# A nanobody against the aromatic face of a TLDc domain

A phenylalanine one residue from the C-terminus marks the edge of the binding site on this target, a TLDc domain-containing protein from Paramecium. Beside it lie strands bearing aromatic and aliphatic side chains, bordered by largely polar loops. All structures and binding effects described here are computed rather than measured.

Target sequence: MYLGSRDGLKAEYFWNKVNNKDNLLMVFKSKSGSIFGAYSPCKWDYSGSANKQDDTLSSFIFSQTHDQIYNLKENNKNQAIHCHINRGPSYGNYNDININGDFTDGYSELGCDYQFDRNNNKNYKTHLYGQEKPEIQECVIYQIQFN

Starting nanobody: QVQLQESGGGLVQPGSSLRLSCAASGFTFDYFWMHWVRQAPGKGPEWVSIINHNGLLTNYATSVKGRFSISRDNPSKTLYLQMNSLRPEDSAVYYCARFSPLGLLILGGLVDSGYRGQGTQVTVSS

Folding the sequences together gives this model.
Amino acid sequence: MYLGSRDGLKAEYFWNKVNNKDNLLMVFKSKSGSIFGAYSPCKWDYSGSANKQDDTLSSFIFSQTHDQIYNLKENNKNQAIHCHINRGPSYGNYNDININGDFTDGYSELGCDYQFDRNNNKNYKTHLYGQEKPEIQECVIYQIQFN
Amino acid sequence: QVQLQESGGGLVQPGSSLRLSCAASGFTFDYFWMHWVRQAPGKGPEWVSIINHNGLLTNYATSVKGRFSISRDNPSKTLYLQMNSLRPEDSAVYYCARFSPLGLLILGGLVDSGYRGQGTQVTVSS
């Protein structure tokens, strides 16, 4: 439904495609070459409350590069995704994934709302992107349908 | 390192029930979504059912909805498929697979990843 190289790597084009859509799988490639992404059943909606609740605890972040899954923490189910019209995709209220509206700036606080062992992995700010800034080169978004 | 072993298949008559099991090892089972895929002779692979890591989200292919039930037991690292009201059209090799977001979207073939078992044969015939 969305392809960054086709539709444009900017908040305006992102939200034109994803607003009011749920069950989205997002896959990103950063300038470093890292491939990562996330899934949430939540509806992406820049109206109303910025934080969206996932009662099923089905939201997760993944790294293809590291072959790892980072599930939403049970106690943080009310903070699965963060929606703001001027920003790109964000996962977690504390920005486990934060991609700004230009799809180049942002940061990652992996382990705040999503499971990640920061005690044994001091590189949590660079783990997903392969660098501190996302600098997204490609973003593909699919709506997942369960028959 | 990822190992999945299916069991519980067999030859049964139409209308019978079977329960498939899948024993998992080599990964943190309760972190991953799991699914069942089947492949009949002369056909491509067919997605059957999916379950999320904690079992709260399940879904089914239209062809099996209402007859099949997916479940998991995370302490024993085991995935199940309860198959009721079996039909000859359900005859296939059934594979247990660890769900991969890119595997579904890139290849279209759910059984060609290194994250599936060897399968268990189910044959429904009078």
């Amino acid at each position: 439904m969305y392809l960054g190289s086709r539709d444009g790597l900017k908040a305006e084009y992102f939200w034109n495609k994803v607003n009011n859509k749920d069950n989205l799988l997002m896959v990103f490639k950063s300038k470093s070459g890292s491939i990562f992404g996330a899934y949430s059943p939540c509806k992406w909606d820049y109206s109303g409350s910025a934080n969206k609740q996932d009662d099923t605890l089905s939201s997760f972040i993944f790294s293809q590069t590291h072959d790892q899954i980072y599930n939403l923490k049970e106690n943080n189910k009310n903070q699965a995704i963060h929606c703001h019209i001027n920003r790109g995709p964000s996962y977690g209220n504390y920005n486990d994934i934060n991609i700004n509206g230009d799809f180049t700036d942002g940061y990652s606080e992996l382990g705040c709302d999503y499971q990640f062992d920061r005690n044994n992995n001091k590189n949590y700010k660079t783990h997903l992107y392969g660098q501190e800034k996302p600098e997204i080169q490609e973003c593909v978004i699919y709506q997942i349908q369960f028959n | 390192q990822v190992q999945l072993q299916e069991s519980g298949g067999g030859l049964v008559q139409p209308g019978s029930s079977l329960r498939l099991s899948c024993a998992a090892s080599g990964f943190t089972f309760d972190y991953f979504w799991m699914h069942w895929v089947r492949q009949a002779p002369g056909k491509g692979p067919e997605w059957v059912s999916i379950i999320n890591h904690n079992g709260l989200l399940t879904n089914y292919a239209t062809s099996v909805k209402g007859r099949f039930s997916i479940s998991r037991d995370n302490p024993s690292k085991t995935l199940y498929l309860q198959m009721n009201s079996l039909r000859p059209e359900d005859s296939a090799v059934y594979y247990c697979a660890r769900f991969s977001p890119l595997g579904l979207l890139i290849l279209g073939g759910l059984v060609d990843s290194g994250y599936r078992g060897q399968g268990t044969q189910v044959t429904v015939s009078s």

That phenylalanine, target F146, initially meets W33 from the binder's CDR1 and I50, L57 and N59 from CDR2. CDR3 covers target L25, V27, F60 and F62, while binder R98 forms a salt bridge with target D67. Each mutant is made from, and compared with, the best design so far.

## The strand face and its borders

The mutant W33L, L56A, L105I is predicted to be harmful. Binder W33 spreads its indole across target Y39, S58, F60 and F146, whereas leucine reaches only F60. Binder A56 loses target T56, and I105 only grazes target Y142. Reduced packing is the likely cause, though no single substitution can be blamed.

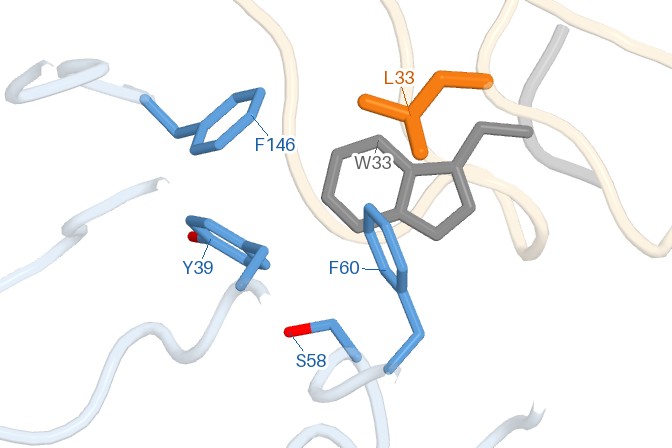
W33L beside target Y39, S58, F60 and F146, with the old side chain gray, the new one orange and target residues blue. Only one of the repeated predictions is pictured each time, with dashes for its possible hydrogen bonds; only those that persist from model to model count as bonds in the text.

Combining Y31V, L102H and L105I is also predicted to be harmful. The original binder leucines lie against target V27 and Q64 (L102) and target L25 and Y142 (L105). Polar histidine may suit this patch poorly, but the mutant cannot be placed reliably, so its contacts are unknown.

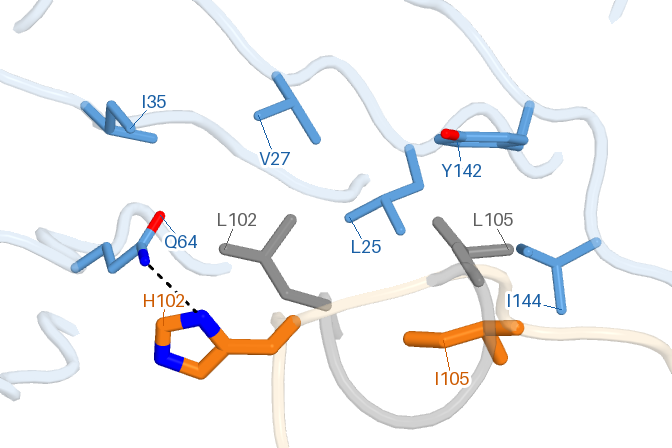
L102H and L105I with target L25, V27, Q64 and Y142.

For Y31R, I50Y, N54F and L57Y, the predicted effect is harmful. In the starting binder, I50 and L57 rest on target F146, and N54 hydrogen-bonds to the backbone of target T56. Three new rings might crowd this corner, although no dependable complex emerges to show it.

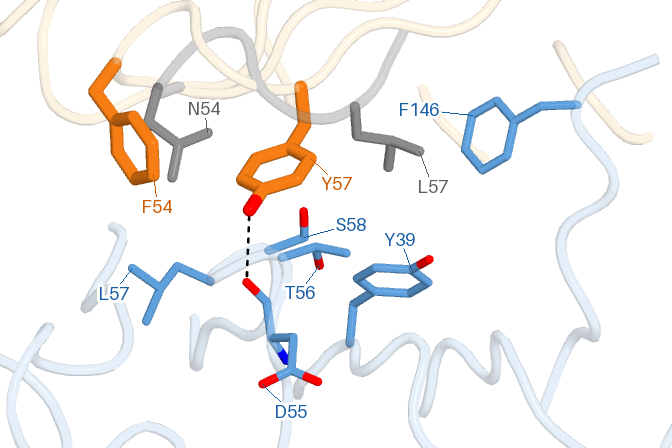
L57Y and N54F near target Y39, T56, L57 and F146.

Together, Y31K, L56A and L105V are predicted to be harmless but offer no gain, so the starting design stays. Binder residue 31 bonds to target N71 through its backbone, which lysine preserves. Binder V105 keeps target Y142 while losing L25, and A56 barely reaches target T56, suggesting that these contacts tolerate trimming.

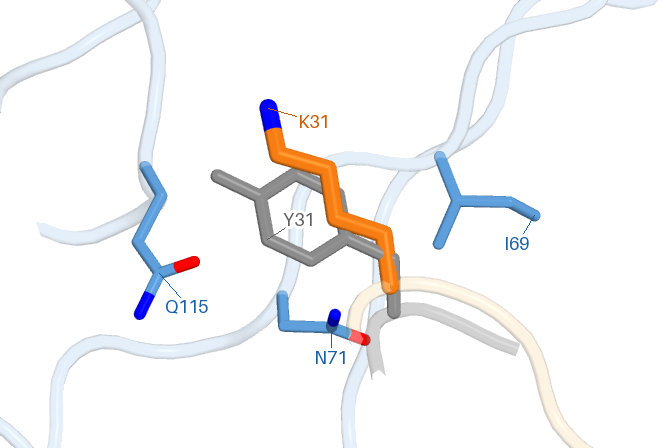
Y31K beside target I69, N71 and Q115.

## CDR2 and the surroundings of target F146

The set N52V, L57R, G114K is predicted to be helpful, and all three are carried forward. Binder V52 trades a hydrogen bond with target S58 for packing against S58 and F146. Binder R57 still lies on F146, adds target T56, and hydrogen-bonds to target N23 and Y39.

Arginine plausibly suits this boundary because its hydrocarbon stem can cover a ring while its tip reaches polar groups. Binder K114 makes no lasting contact, and the gain comes despite binder H53 losing its bond to the backbone of target L57.

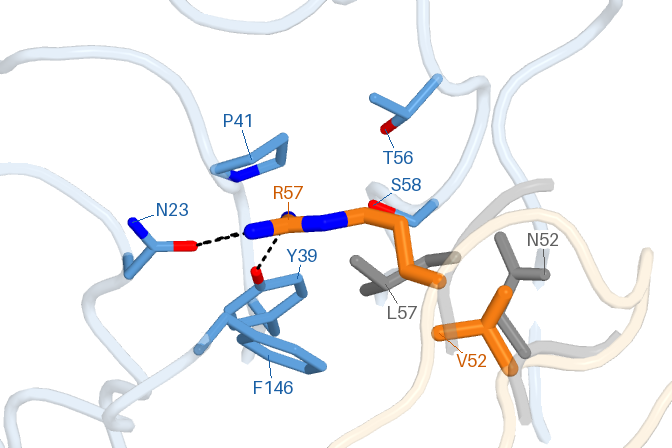
L57R and N52V among target N23, Y39, T56, S58 and F146.

Introducing W33L, V52N, L105I and L110E is predicted to be very harmful. Binder L33 and R57 both lose target Y39, N52 scarcely meets target S58, and N54 loses its bond to target T56. Shrinking the tryptophan may unsettle neighbouring CDR2. Binder I105 retains target Y142, and E110 has no regular partner on the target.

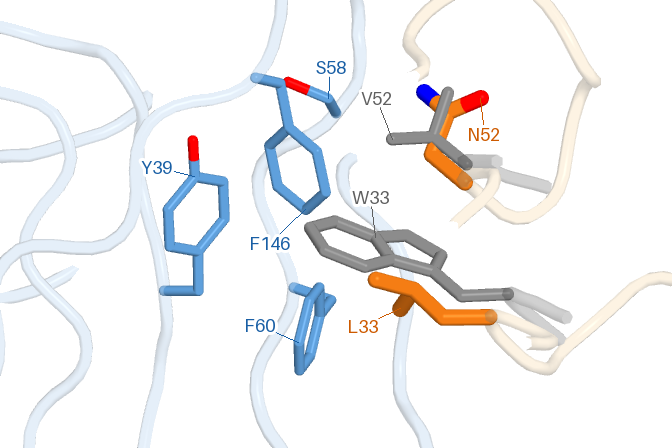
W33L and V52N with target Y39, S58, F60 and F146.

A mutant carrying V52N, R57L, L110V and K114A is predicted to be harmful. Binder N52 regains its bond to target S58, but the new leucine lacks arginine's bonds to target N23 and Y39, and neither residue now covers target F146. Since binder positions 110 and 114 make no persistent contact, the CDR2 reversions are the likelier cause.

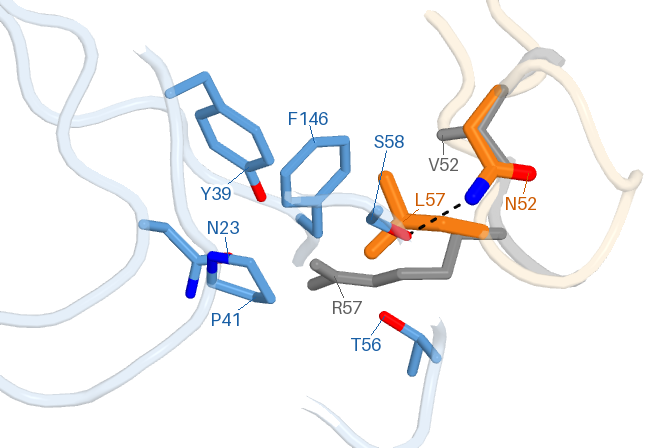
R57L and V52N facing target N23, Y39, S58 and F146.

## The rim at target T56, Q64 and N71

Pairing F32Y with N54F is predicted to be harmful. Either ring at binder position 32 rests on target I69. Binder F54 gains packing against target L57 but cannot reproduce asparagine's hydrogen bond to the backbone of target T56, apparently a poor exchange.

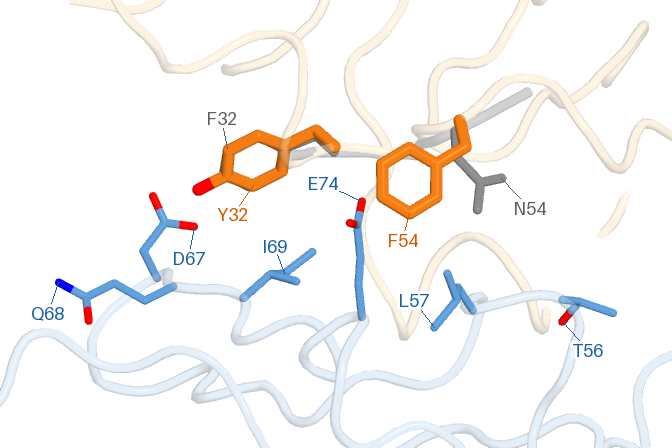
N54F and F32Y with target T56, L57 and I69.

The prediction for N54H with L102S is likewise harmful. Binder H54 bonds to the backbone of target T56 and L57, so polar pairing survives there. Binder S102, however, keeps only target Q64, where leucine also covers V27 and I35, and binder P101 leaves target L25. Lost hydrophobic contact may explain the result.

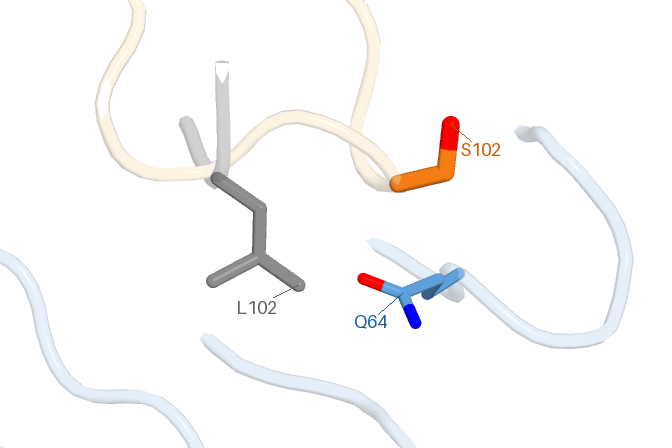
L102S beside target Q64, with the old binder laid onto the new pose.

Taken together, Y31N, W33L, V52N and L105I are predicted to be harmful. Binder N31 keeps the backbone bond to target N71, N52 bonds to target S58, and I105 stays on target Y142. Yet binder L33 misses target Y39, while N54 and R57 lose their hydrogen bonds. Again, the indole appears to support CDR2.

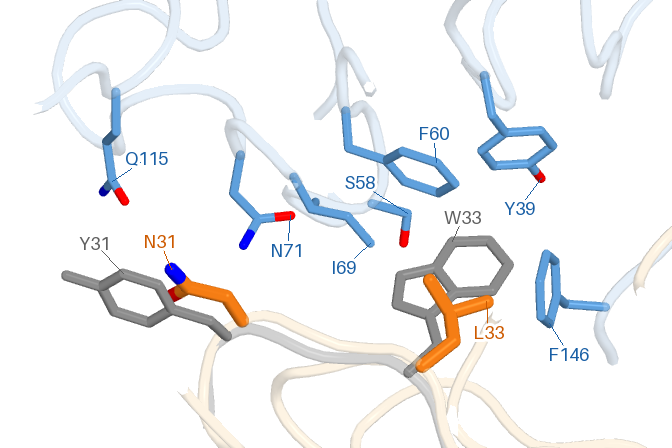
W33L and Y31N with target Y39, F60, N71 and F146.

The combination Y31E, N54D, L56N and L102I is predicted to be very harmful. Binder E31 loses the bond to target N71, D54 disengages from target T56, N56 only brushes target N147, and I102 misses target V27. Aspartate lacks asparagine's side-chain hydrogen-bond donor, which could matter beside a backbone carbonyl, but the losses are too widespread to assign to one substitution.

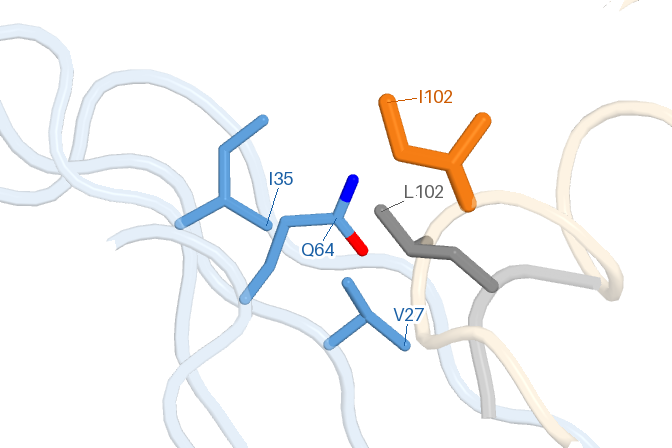
L102I against target V27, I35 and Q64.

## CDR3 over the strands

The substitutions F32Y, L56I, P101W and L105I are predicted to be helpful, giving a new best design so far. Where binder P101 touches target L25, F60 and F62, tryptophan covers V27, F62 and Q64 and hydrogen-bonds to Q64. A broad ring with a donor seems well matched to a hydrophobic patch with a polar edge.

Binder I105 adds target L25, I56 settles against target T56, and Y32 stays on target I69. Binder Y31 also gains target Q115, and L104 meets target Y39, so the credit cannot be narrowed to one substitution.

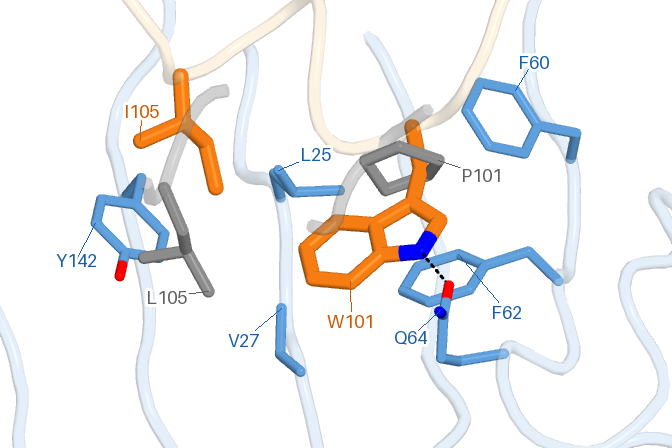
P101W and L105I over target L25, V27, F62, Q64 and Y142.

F99V with G103S is predicted to be helpful, and both are kept. Binder F99 gives up packing on target F60 and I69, neither new residue touches the target consistently, and binder Y31 loses target Q115. The contacts do not explain this gain.

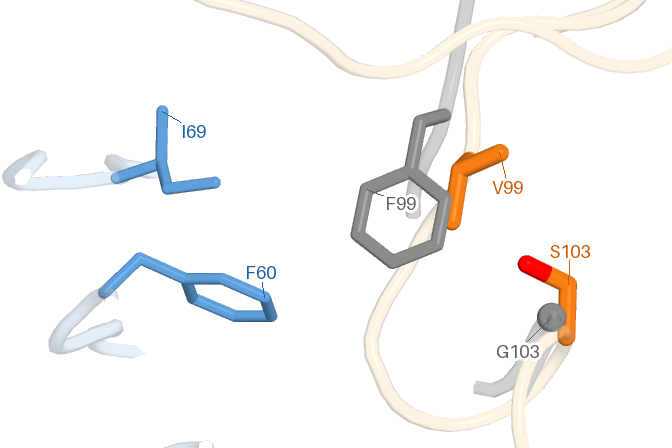
F99V and G103S near target F60 and I69.

## The span from target I69 to F146

Making Y31H, Y32H and R57Y is predicted to be very harmful. The histidines preserve the backbone bond to target N71 and the packing on target I69. Binder Y57 retains target F146 but loses arginine's bonds, which now involve target N23, Y39 and S58. A rigid ring may fit poorly here, or the smaller, more polar histidines may serve CDR1 less well.

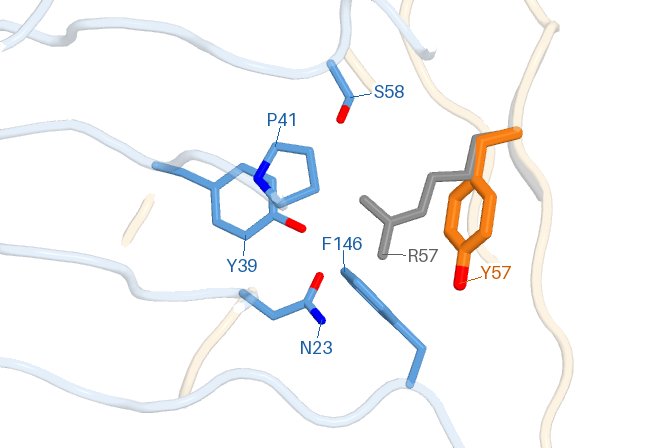
R57Y among target N23, Y39, S58 and F146.

The reversions Y32F, R57L and W101P are predicted to be harmless overall, but bring no improvement and are not kept. Binder L57 gives up arginine's hydrogen bonds while lying against target T56 and F146. Binder P101 covers target F60, F62 and I69, F32 stays on I69, and Y31 gains bonds to the backbone of target I69 and N71. These gains may offset the losses, so neither R57 nor W101 appears indispensable to the binder.

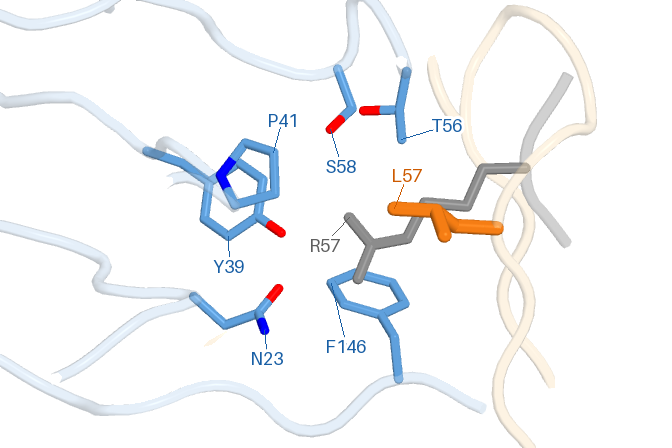
R57L with target N23, Y39, T56, S58 and F146.

With Y32N, W33F, I50M and R57N, the predicted effect is very harmful. The replaced side chains span target I69, F60, Y39 and F146, and three give way to smaller ones. Too much packing may disappear at once, but the mutant's placement is too uncertain to tell.

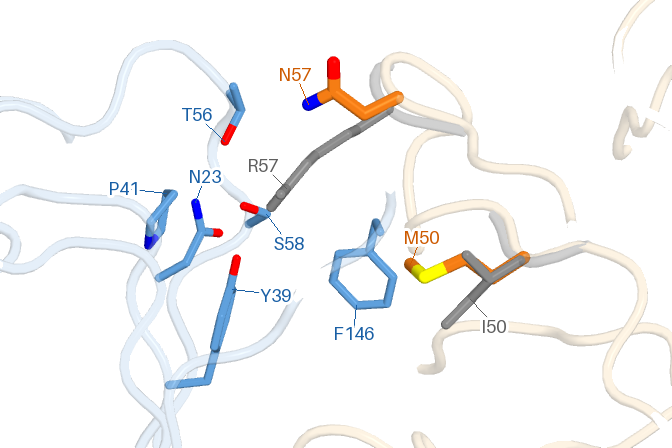
R57N and I50M near target N23, Y39 and F146, with the mutant laid onto the earlier design's pose.

The mutant Y31L, H53T, L104W, Y115H is predicted to be very harmful. Binder L31 loses the backbone bond to target N71, T53 leaves that same residue, and H115 drops tyrosine's bond to target D67. Binder W104 meets target Y142 instead of F60, and W101 shifts away from target V27. Added bulk may displace CDR3 while the polar contacts weaken.

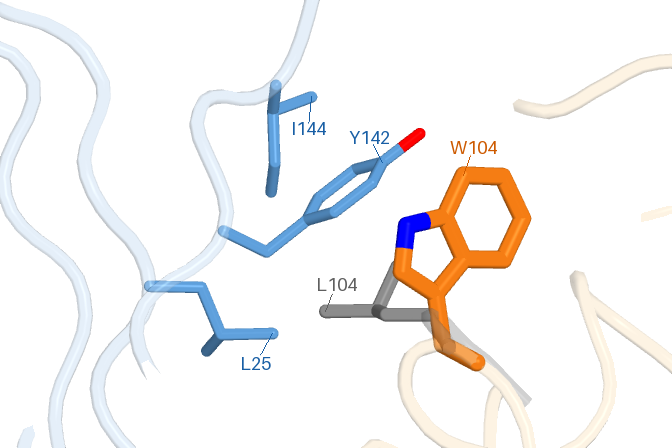
L104W near target L25, Y142 and I144, with the old binder laid onto the new pose.

## The whole interface

The best design overall is the one completed by F99V and G103S. It also carries F32Y, N52V, L56I, L57R, P101W, L105I and G114K. Its interface is modelled with confidence, and it is predicted to be far better than the starting nanobody.

Final nanobody: QVQLQESGGGLVQPGSSLRLSCAASGFTFDYYWMHWVRQAPGKGPEWVSIIVHNGIRTNYATSVKGRFSISRDNPSKTLYLQMNSLRPEDSAVYYCARVSWLSLIILGGLVDSKYRGQGTQVTVSS

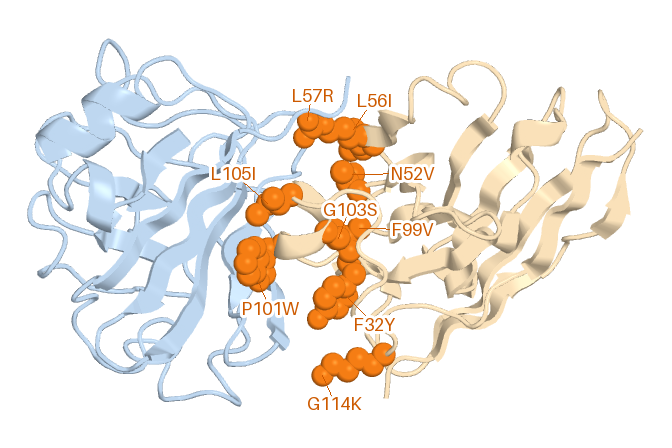
The final complex, with the target pale blue, the binder pale orange and side chains that differ from the start as orange spheres.

The predictions favor a hydrophobic centre with hydrogen bonds around it, although no substitution is tested alone. At the centre, they favor binder W33 over target Y39 and F60, compact V52 against target S58, and I50 on target F146. Binder R57 suits the polar border of F146, and W101 suits target V27, F62 and Q64, though leucine and proline serve about equally well when restored together with F32. A leucine at binder position 102 and an aliphatic residue at 105 complete the nonpolar surface.

At the rim, the favored binder keeps asparagine at 54, phenylalanine or tyrosine at 32 on target I69, H53 and the backbone of residue 31 against target N71, and R98 and Y115 paired with target D67. The predictions disfavor combinations that shrink binder W33, return position 52 to asparagine, replace N54 or L102, or put bulky rings at 57 or 104.